# Reading a minibinder's interface with a RanBP2-type domain protein

A tryptophan in a loop is the most distinctive residue of this site, which also takes in a helix, a short stretch of strand and a glycine-rich loop. The target is a RanBP2-type domain-containing protein from Pseudoalteromonas, and its partner is a helical minibinder of 77 residues.

Target sequence: MTLVYTHENLTLVMNMEAALQSAGIKTYIKNQFSAGGRGEIPCFETWPELWVTSEFQLEQAKEIVANIMSQEQQPDWHCKNCDEQNGAAFDFCWQCDAAKPS

Starting binder: SMERFLDAAEDGAKHLEPENKNVFGMFLKQAKMYSEDDPEALELMTKLYLIVTQNVPPSYLSEETLRVLEEFRRENL

Predicted starting complex, target first:
């Protein structure tokens, strides 16, 4: 198992997990409940961690992670069909499925 | 029920920042492809639950939405 991504926002870790899984890569999220702390976390918040379980999928996984992280540095975009705001890492509008303008 | 949960989760999602709302929308669409009896449905509903509860203050949520989300947590988590 190899750590490939971590972020304080579990939502982003789950998004990265979804991207790897749709490429057929087996993954595991560690510490997914740590931010909420239900009396089981002693002293610190620990960030959720995304791990790849298969060594032979690791290089492909790293490429996908790097691409999405690069896109996360870009500004949000507005859907021209429904005006909804979308994150740069998303190629389609979450509301209406319209493609991201180029 | 799944329908009640999805309605409550969608209500909570109205308060999400755009970045979190996009991820929520992706999982919601996937969840709607499964029936309540499918193990994939529970996994996706758990993701929707976590996105809302970790990113939306409880004071923004209606009493009914809070009840449905707490019921889900108690029964499944």
């Amino acid at each position: 198992m190899t750590l490939v991504y971590t972020h304080e926002n579990l939502t982003l870790v789950m998004n990265m997990e979804a991207a790897l899984q749709s490429a057929g890569i087996k993954t595991y999220i560690k510490n997914q409940f740590s931010a909420g702390g239900r009396g089981e976390i002693p002293c610190f918040e620990t960030w959720p961690e995304l791990w790849v379980t298969s060594e032979f999928q690791l290089e492909q996984a790293k490429e996908i992670v790097a691409n999405i992280m690069s896109q996360e540095q870009q500004p949000d975009w507005h859907c021209k069909n429904c005006d909804e705001q979308n994150g740069a890492a998303f190629d389609f509008c979450w509301q209406c499925d319209a493609a991201k303008p180029s | 029920s799944m329908e009640r949960f999805l309605d409550a989760a969608e209500d909570g999602a109205k308060h999400l920042e755009p970045e979190n709302k996009n991820v929520f929308g992706m999982f919601l669409k996937q969840a709607k492809m499964y029936s309540e009896d499918d193990p994939e449905a529970l996994e996706l509903m758990t993701k929707l639950y976590l996105i809302v509860t970790q990113n939306v203050p409880p004071s923004y949520l209606s009493e009914e939405t809070l009840r449905v989300l707490e019921e889900f947590r108690r029964e499944n988590l």

All structures and outcomes here are computed, so each verdict comes from prediction and none from an assay. Each mutant is made by editing the baseline, the best binder so far, and is compared with it.

## Helices 2 and 3 of the binder

Binder Q54 rests against target L10, and binder R73 against target R38. Does Q54F+R73L reduce the predicted affinity?

Prediction: Yes, sharply. The mutant cannot be placed reliably on the target, so its contacts are unknown. Both edits make polar positions hydrophobic, and either could be responsible.

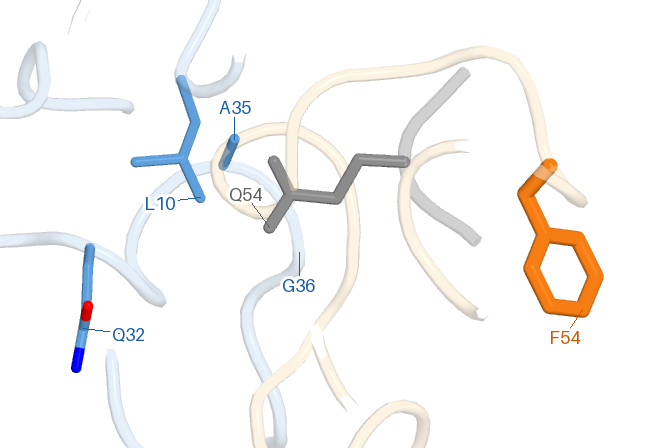
Q54F, laid onto the earlier design's pose near target L10, Q32, A35 and G36, with the old side chain gray, the new one orange and target residues blue. Each close-up shows one of several predicted models, with close polar atoms joined by dashes; the text follows the consensus of the predictions, so the two can differ.

Binder K47 lies along target M14 and forms a salt bridge with target E17. After K47E, is the binder expected to bind more or less avidly?

Prediction: Far less avidly, it seems. No dependable binding arrangement emerges. Reversing the charge probably turns attraction to target E17 into repulsion.

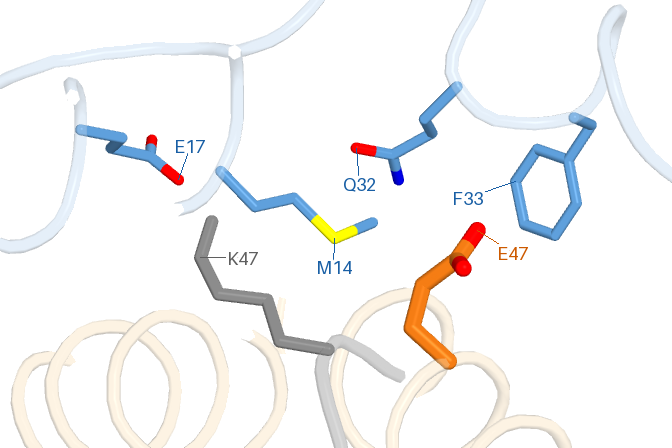
K47E beside target M14, E17, Q32 and F33.

Binder F27 covers M14 and A18 on the target's helix. Say we introduce F27L: gain, loss, or no real change in modelled binding?

Prediction: Loss. Leucine still meets target M14 but no longer reaches A18, and among other shifts binder E43 comes near the like-charged target E17. The larger ring seems to fill this hydrophobic patch better.

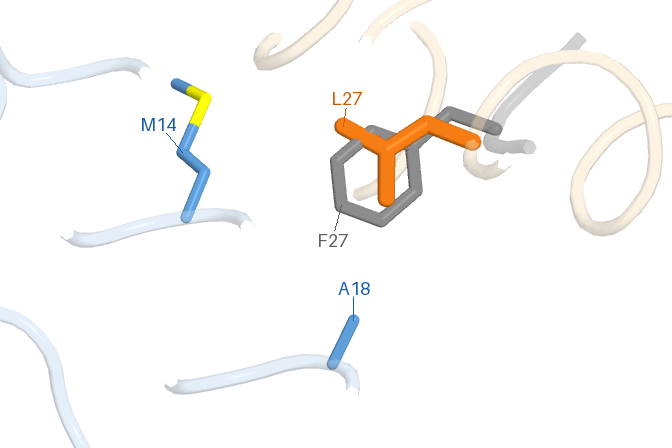
F27L with target M14 and A18.

Binder M26 touches target N15, while binder K29 makes a salt bridge to target D97. Could M26T+K29F weaken the predicted interaction?

Prediction: Yes, it likely weakens it greatly. The complex becomes too uncertain to read. Shortening the methionine or removing the charge could each matter, and the pair does not separate them.

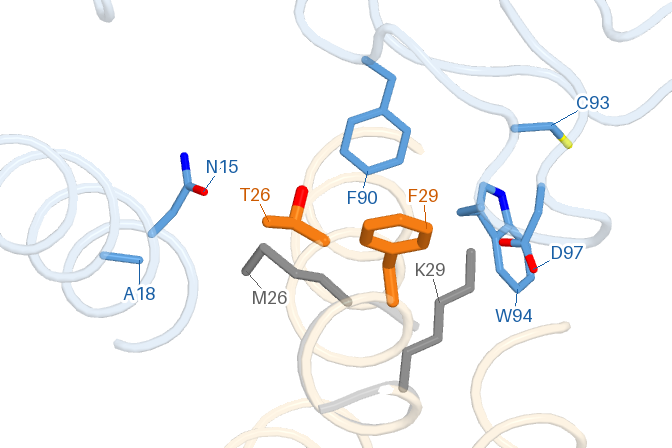
M26T+K29F among target N15, A18, F90, W94 and D97.

Binder K29, with its salt bridge to target D97, is now edited alone. Does K29R reduce the computed affinity?

Prediction: No, it leaves it about as is. Arginine stays against target D97, though without the salt bridge, which suggests that this particular bond is dispensable.

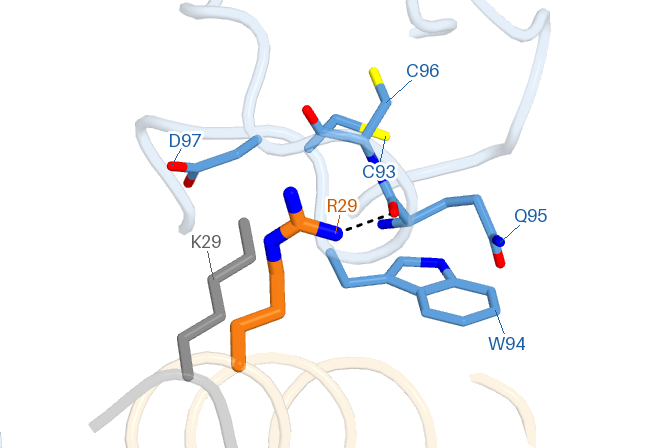
K29R alongside target C93 through D97.

Binder M33, farther along helix 2, has no lasting contact with the target. After M33A, is modelled binding more or less avid?

Prediction: Apparently neither; binding looks unchanged. Alanine makes no steady contact either, so trimming the side chain probably takes nothing from the interface.

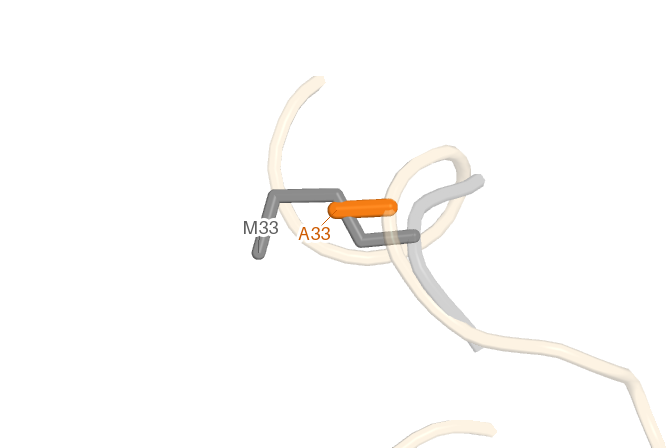
M33A, with no target residue close enough to draw.

Binder F27 meets target M14 and A18, and binder L50 meets target L10 and F33. Say we build F27L+L50V: a predicted gain, loss, or no real change?

Prediction: A large loss, with no trustworthy placement of the binder. F27L alone costs less, so L50V appears to add damage, perhaps by shrinking the same hydrophobic face further. The starting design remains the baseline.

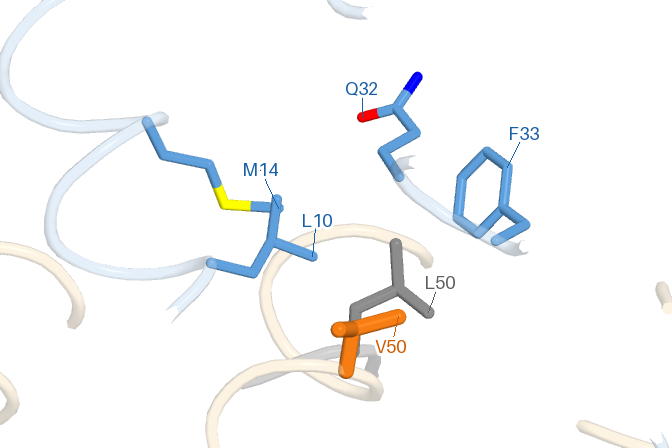
L50V near target L10, M14, Q32 and F33.

## The start of helix 2 and beyond

Binder N20 hydrogen-bonds to target N9 and leans on target T11. Could N20E weaken the modelled interaction?

Prediction: Unlikely; it should strengthen it. Glutamate keeps both contacts and adds a salt bridge to target R38, a plausible source of the gain. Binder helix 3 also picks up contacts with target M14, F33 and the backbone of R38. N20E joins the baseline.

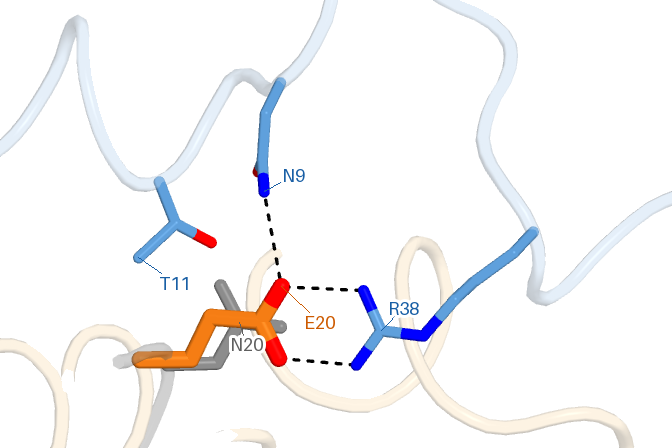
N20E with target N9, T11 and R38.

Binder K21 lies against the tryptophan, target W94. Does K21S reduce the predicted affinity?

Prediction: Yes, it reduces it. Serine loses the ring contact, binder N22 loses its hydrogen bonds to target N86 and G87, and binder E19 leaves target L12. Lysine's long chain may steady this whole stretch by resting on the ring.

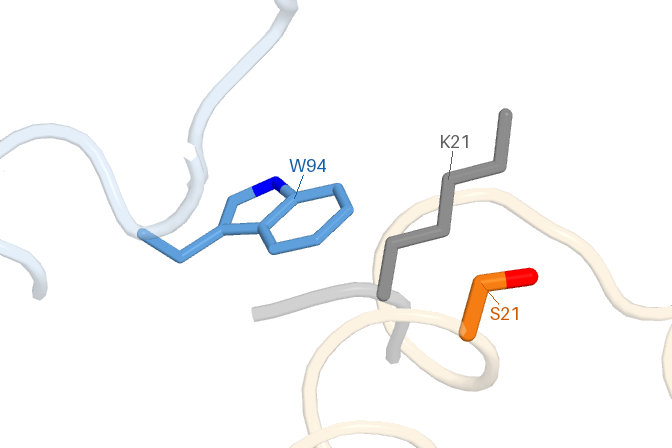
K21S next to target W94.

The ring of binder F27 sits over target M14 and A18. After F27K, should the binder bind more or less avidly?

Prediction: Much less avidly, it seems, and its position becomes uncertain. A charge probably suits this hydrophobic patch even less than the smaller leucine does.

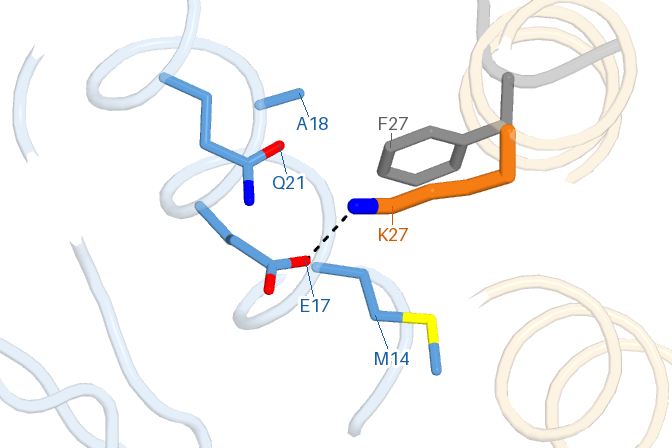
F27K facing target M14, E17, A18 and Q21.

Binder D7 has no steady target contact, while binder E19 touches target L12 and F90 and lies near the acidic target E72. Say we make D7E+E19Q: gain, loss, or no real change in computed binding?

Prediction: Gain. Binder E7 stays out of contact, and Q19 keeps target L12 while shedding the F90 contact and the like-charge pairing. Relief of repulsion is a reasonable explanation, though neither edit is tested alone. Both enter the baseline.

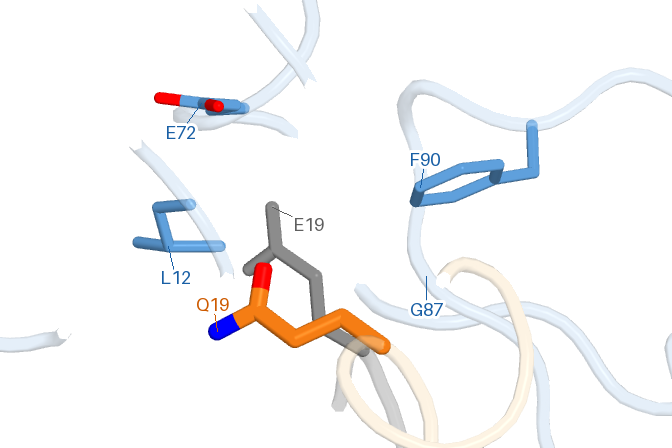
E19Q among target L12, E72, G87 and F90.

Binder E40, in helix 3, makes no persistent contact with the target. Could E40K weaken the predicted interaction?

Prediction: Unlikely; it should stay similar. Lysine finds no partner either, which may be why the charge reversal is tolerated, although binder Q54 loses a hydrogen bond to the backbone of target Q32. The edit is not kept.

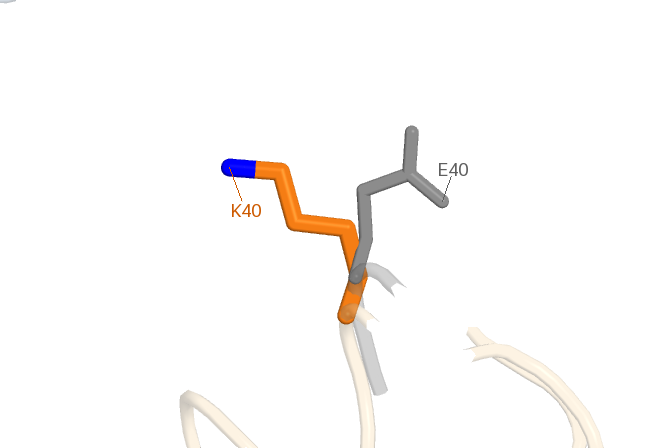
E40K, with no target residue near enough to show.

## Helix 3 and its neighbors

Binder V23 nestles among target T11, N15 and F90, and binder T53 only grazes target G37 and G39. Does V23Q+T53F reduce the modelled affinity?

Prediction: Yes, severely. No reliable complex is found. Glutamine may be too long and polar for the valine's niche, or phenylalanine may crowd the target's glycine-rich loop.

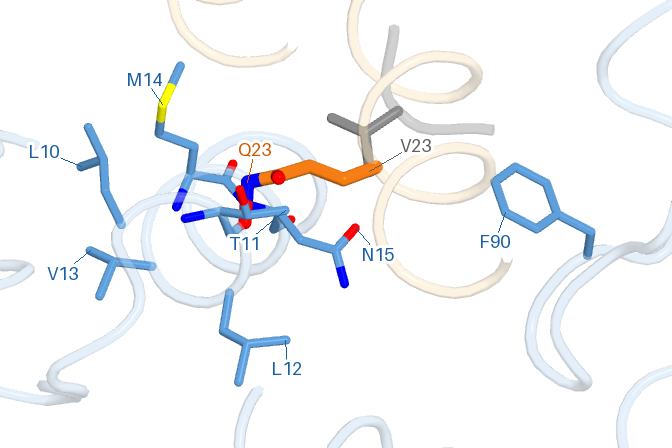
V23Q with target L10 through N15 and F90.

Binder K47 contacts target M14 and pairs with target E17, while binder T53 brushes target G37 and G39. After K47I+T53D, is predicted binding more or less avid?

Prediction: Far less avid, it seems, with no settled binding geometry. Isoleucine cannot form the salt bridge, which fits the K47E result, but the new aspartate could also be at fault.

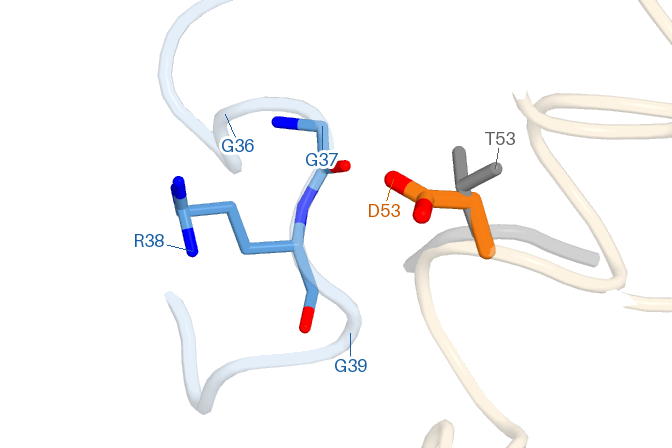
T53D beside target G36, G37, R38 and G39.

Binder L50 fits against target L10, M14 and F33; binder L66 has no regular target partner. Say we introduce L50F+L66F: gain, loss, or no real change in expected binding?

Prediction: Loss. Binder F50 keeps target L10 and F33 but loses M14, and binder Q54 moves its hydrogen bond from the backbone of target Q32 to that of L10. The ring may fit less neatly than leucine, although binder F66, still out of contact, could act through the fold.

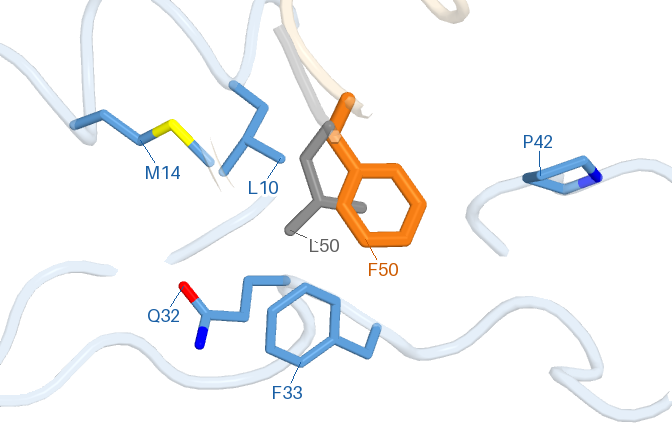
L50F amid target L10, M14, Q32, F33 and P42.

In the current baseline, binder E20 hydrogen-bonds to target N9 and touches target T11, and binder L66 lacks a steady contact. Could E20H+L66Q weaken the computed interaction?

Prediction: Yes, likely by a wide margin. Histidine keeps both contacts, yet binder P18, Q19 and L50 lose touch with target N86, L12 and M14, respectively. The edited residues' own contacts do not explain this. Removing a negative charge near target R38 might matter, as might a polar residue unsettling binder helix 4.

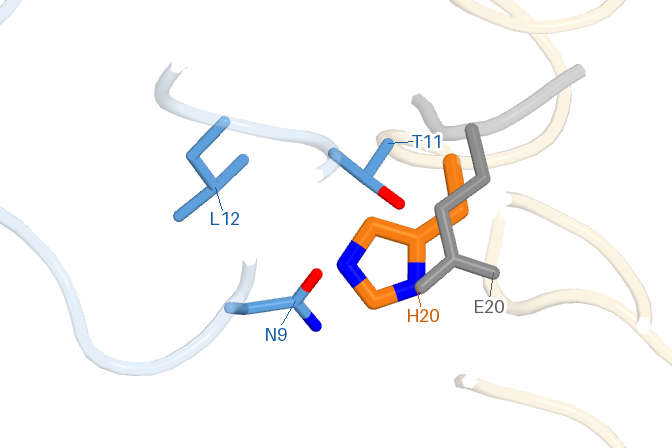
E20H near target N9, T11 and L12.

## The target loops carrying W94 and R38

Binder G25, in helix 2, has no side chain and no steady target contact. Does G25R reduce the predicted affinity?

Prediction: No, it raises it. Arginine lies against target W94 and hydrogen-bonds to its backbone. These contacts probably account for the gain, and replacing glycine may also stabilize the helix. G25R is carried into the baseline.

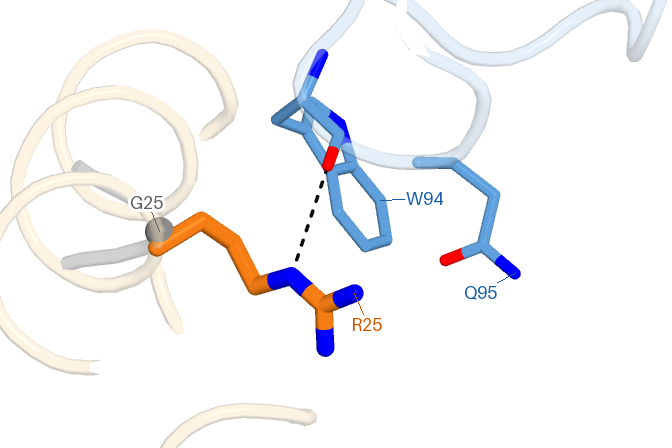
G25R with target W94 and Q95.

Binder P18 sits against target Q85 and N86, and binder K21 against target W94. After P18Y+K21L, is the binder expected to bind more or less avidly?

Prediction: Much less avidly, it seems. Tyrosine reaches target D76, Q85 and G87, but leucine loses W94. Binder N22 gives up its hydrogen bonds to target N86 and G87, and new bonds to target W94 and Q95 apparently fail to compensate. This echoes K21S, though P18Y may share the blame.

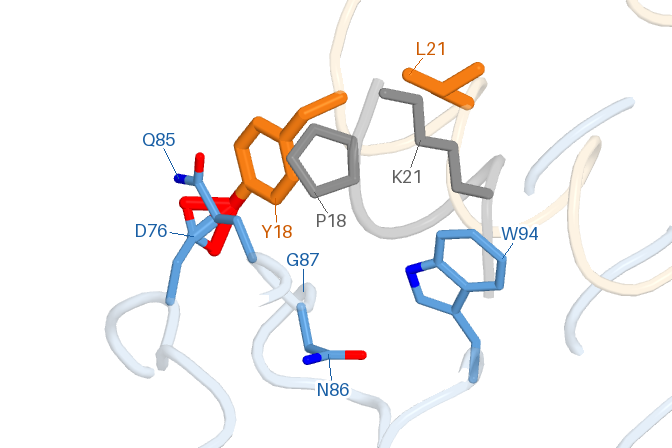
P18Y+K21L among target D76, Q85, N86, G87 and W94.

Binder N55 hydrogen-bonds to target T11 and R38, and its backbone also bonds to that arginine. Say we make N55Y: gain, loss, or no real change in modelled binding?

Prediction: Loss. Tyrosine keeps the backbone bond, spreads over target N9, T11, G37 and R38, and hydrogen-bonds to N9 and the L10 backbone. However, the asparagine's side-chain bonds vanish, and binder E20 loses its bond to target N9. The ring seems to displace a better-fitting polar network.

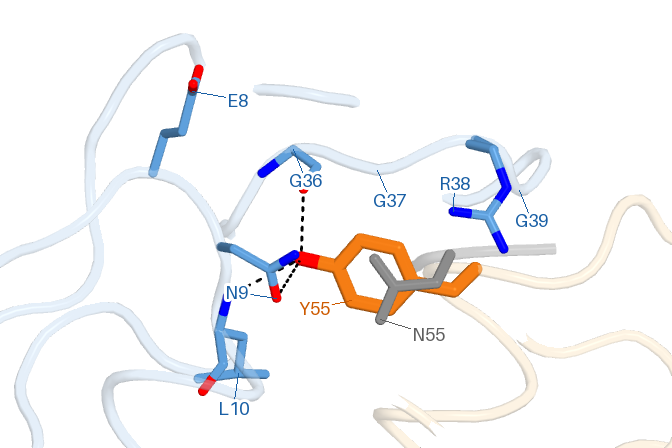
N55Y beside target E8, N9, L10 and G36 through G39.

## The whole interface

The best design carries D7E+E19Q+N20E+G25R. It has a confidently modelled interface and is predicted to bind far better than the starting design.

Final binder: SMERFLEAAEDGAKHLEPQEKNVFRMFLKQAKMYSEDDPEALELMTKLYLIVTQNVPPSYLSEETLRVLEEFRRENL

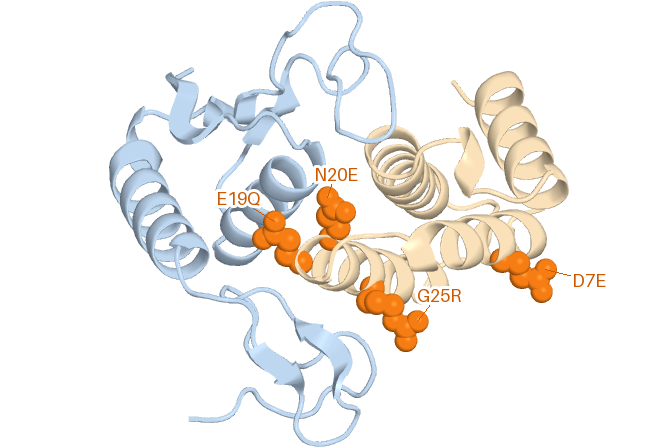
The final complex, with the target pale blue, the binder pale orange and side chains that differ from the start as orange spheres.

The predictions favor a hydrophobic center in which binder V23, F27, L50 and I51 cover the target's helix from L10 to A18 and the adjoining F33 and F90. At binder position 27, phenylalanine does better than leucine and far better than lysine. Support for valine at 23 and leucine at 50 comes only from paired edits, and I51 is untested.

Around that center, they favor matched charges: binder K47 opposite target E17, binder E20 near target R38, and perhaps a neutral binder Q19 near target E72. Target W94 appears to want long side chains such as binder K21 and R25, while the small amides of binder N22 and N55 supply hydrogen bonds at either side of the site. Binder position 29 accepts lysine or arginine, and positions 33 and 40 tolerate the edits tried.

The predictions disfavor shrinking or charging the hydrophobic center, facing target E17 with an acid, shortening binder K21, and putting a bulky ring in place of binder N55, even when that ring touches more of the target.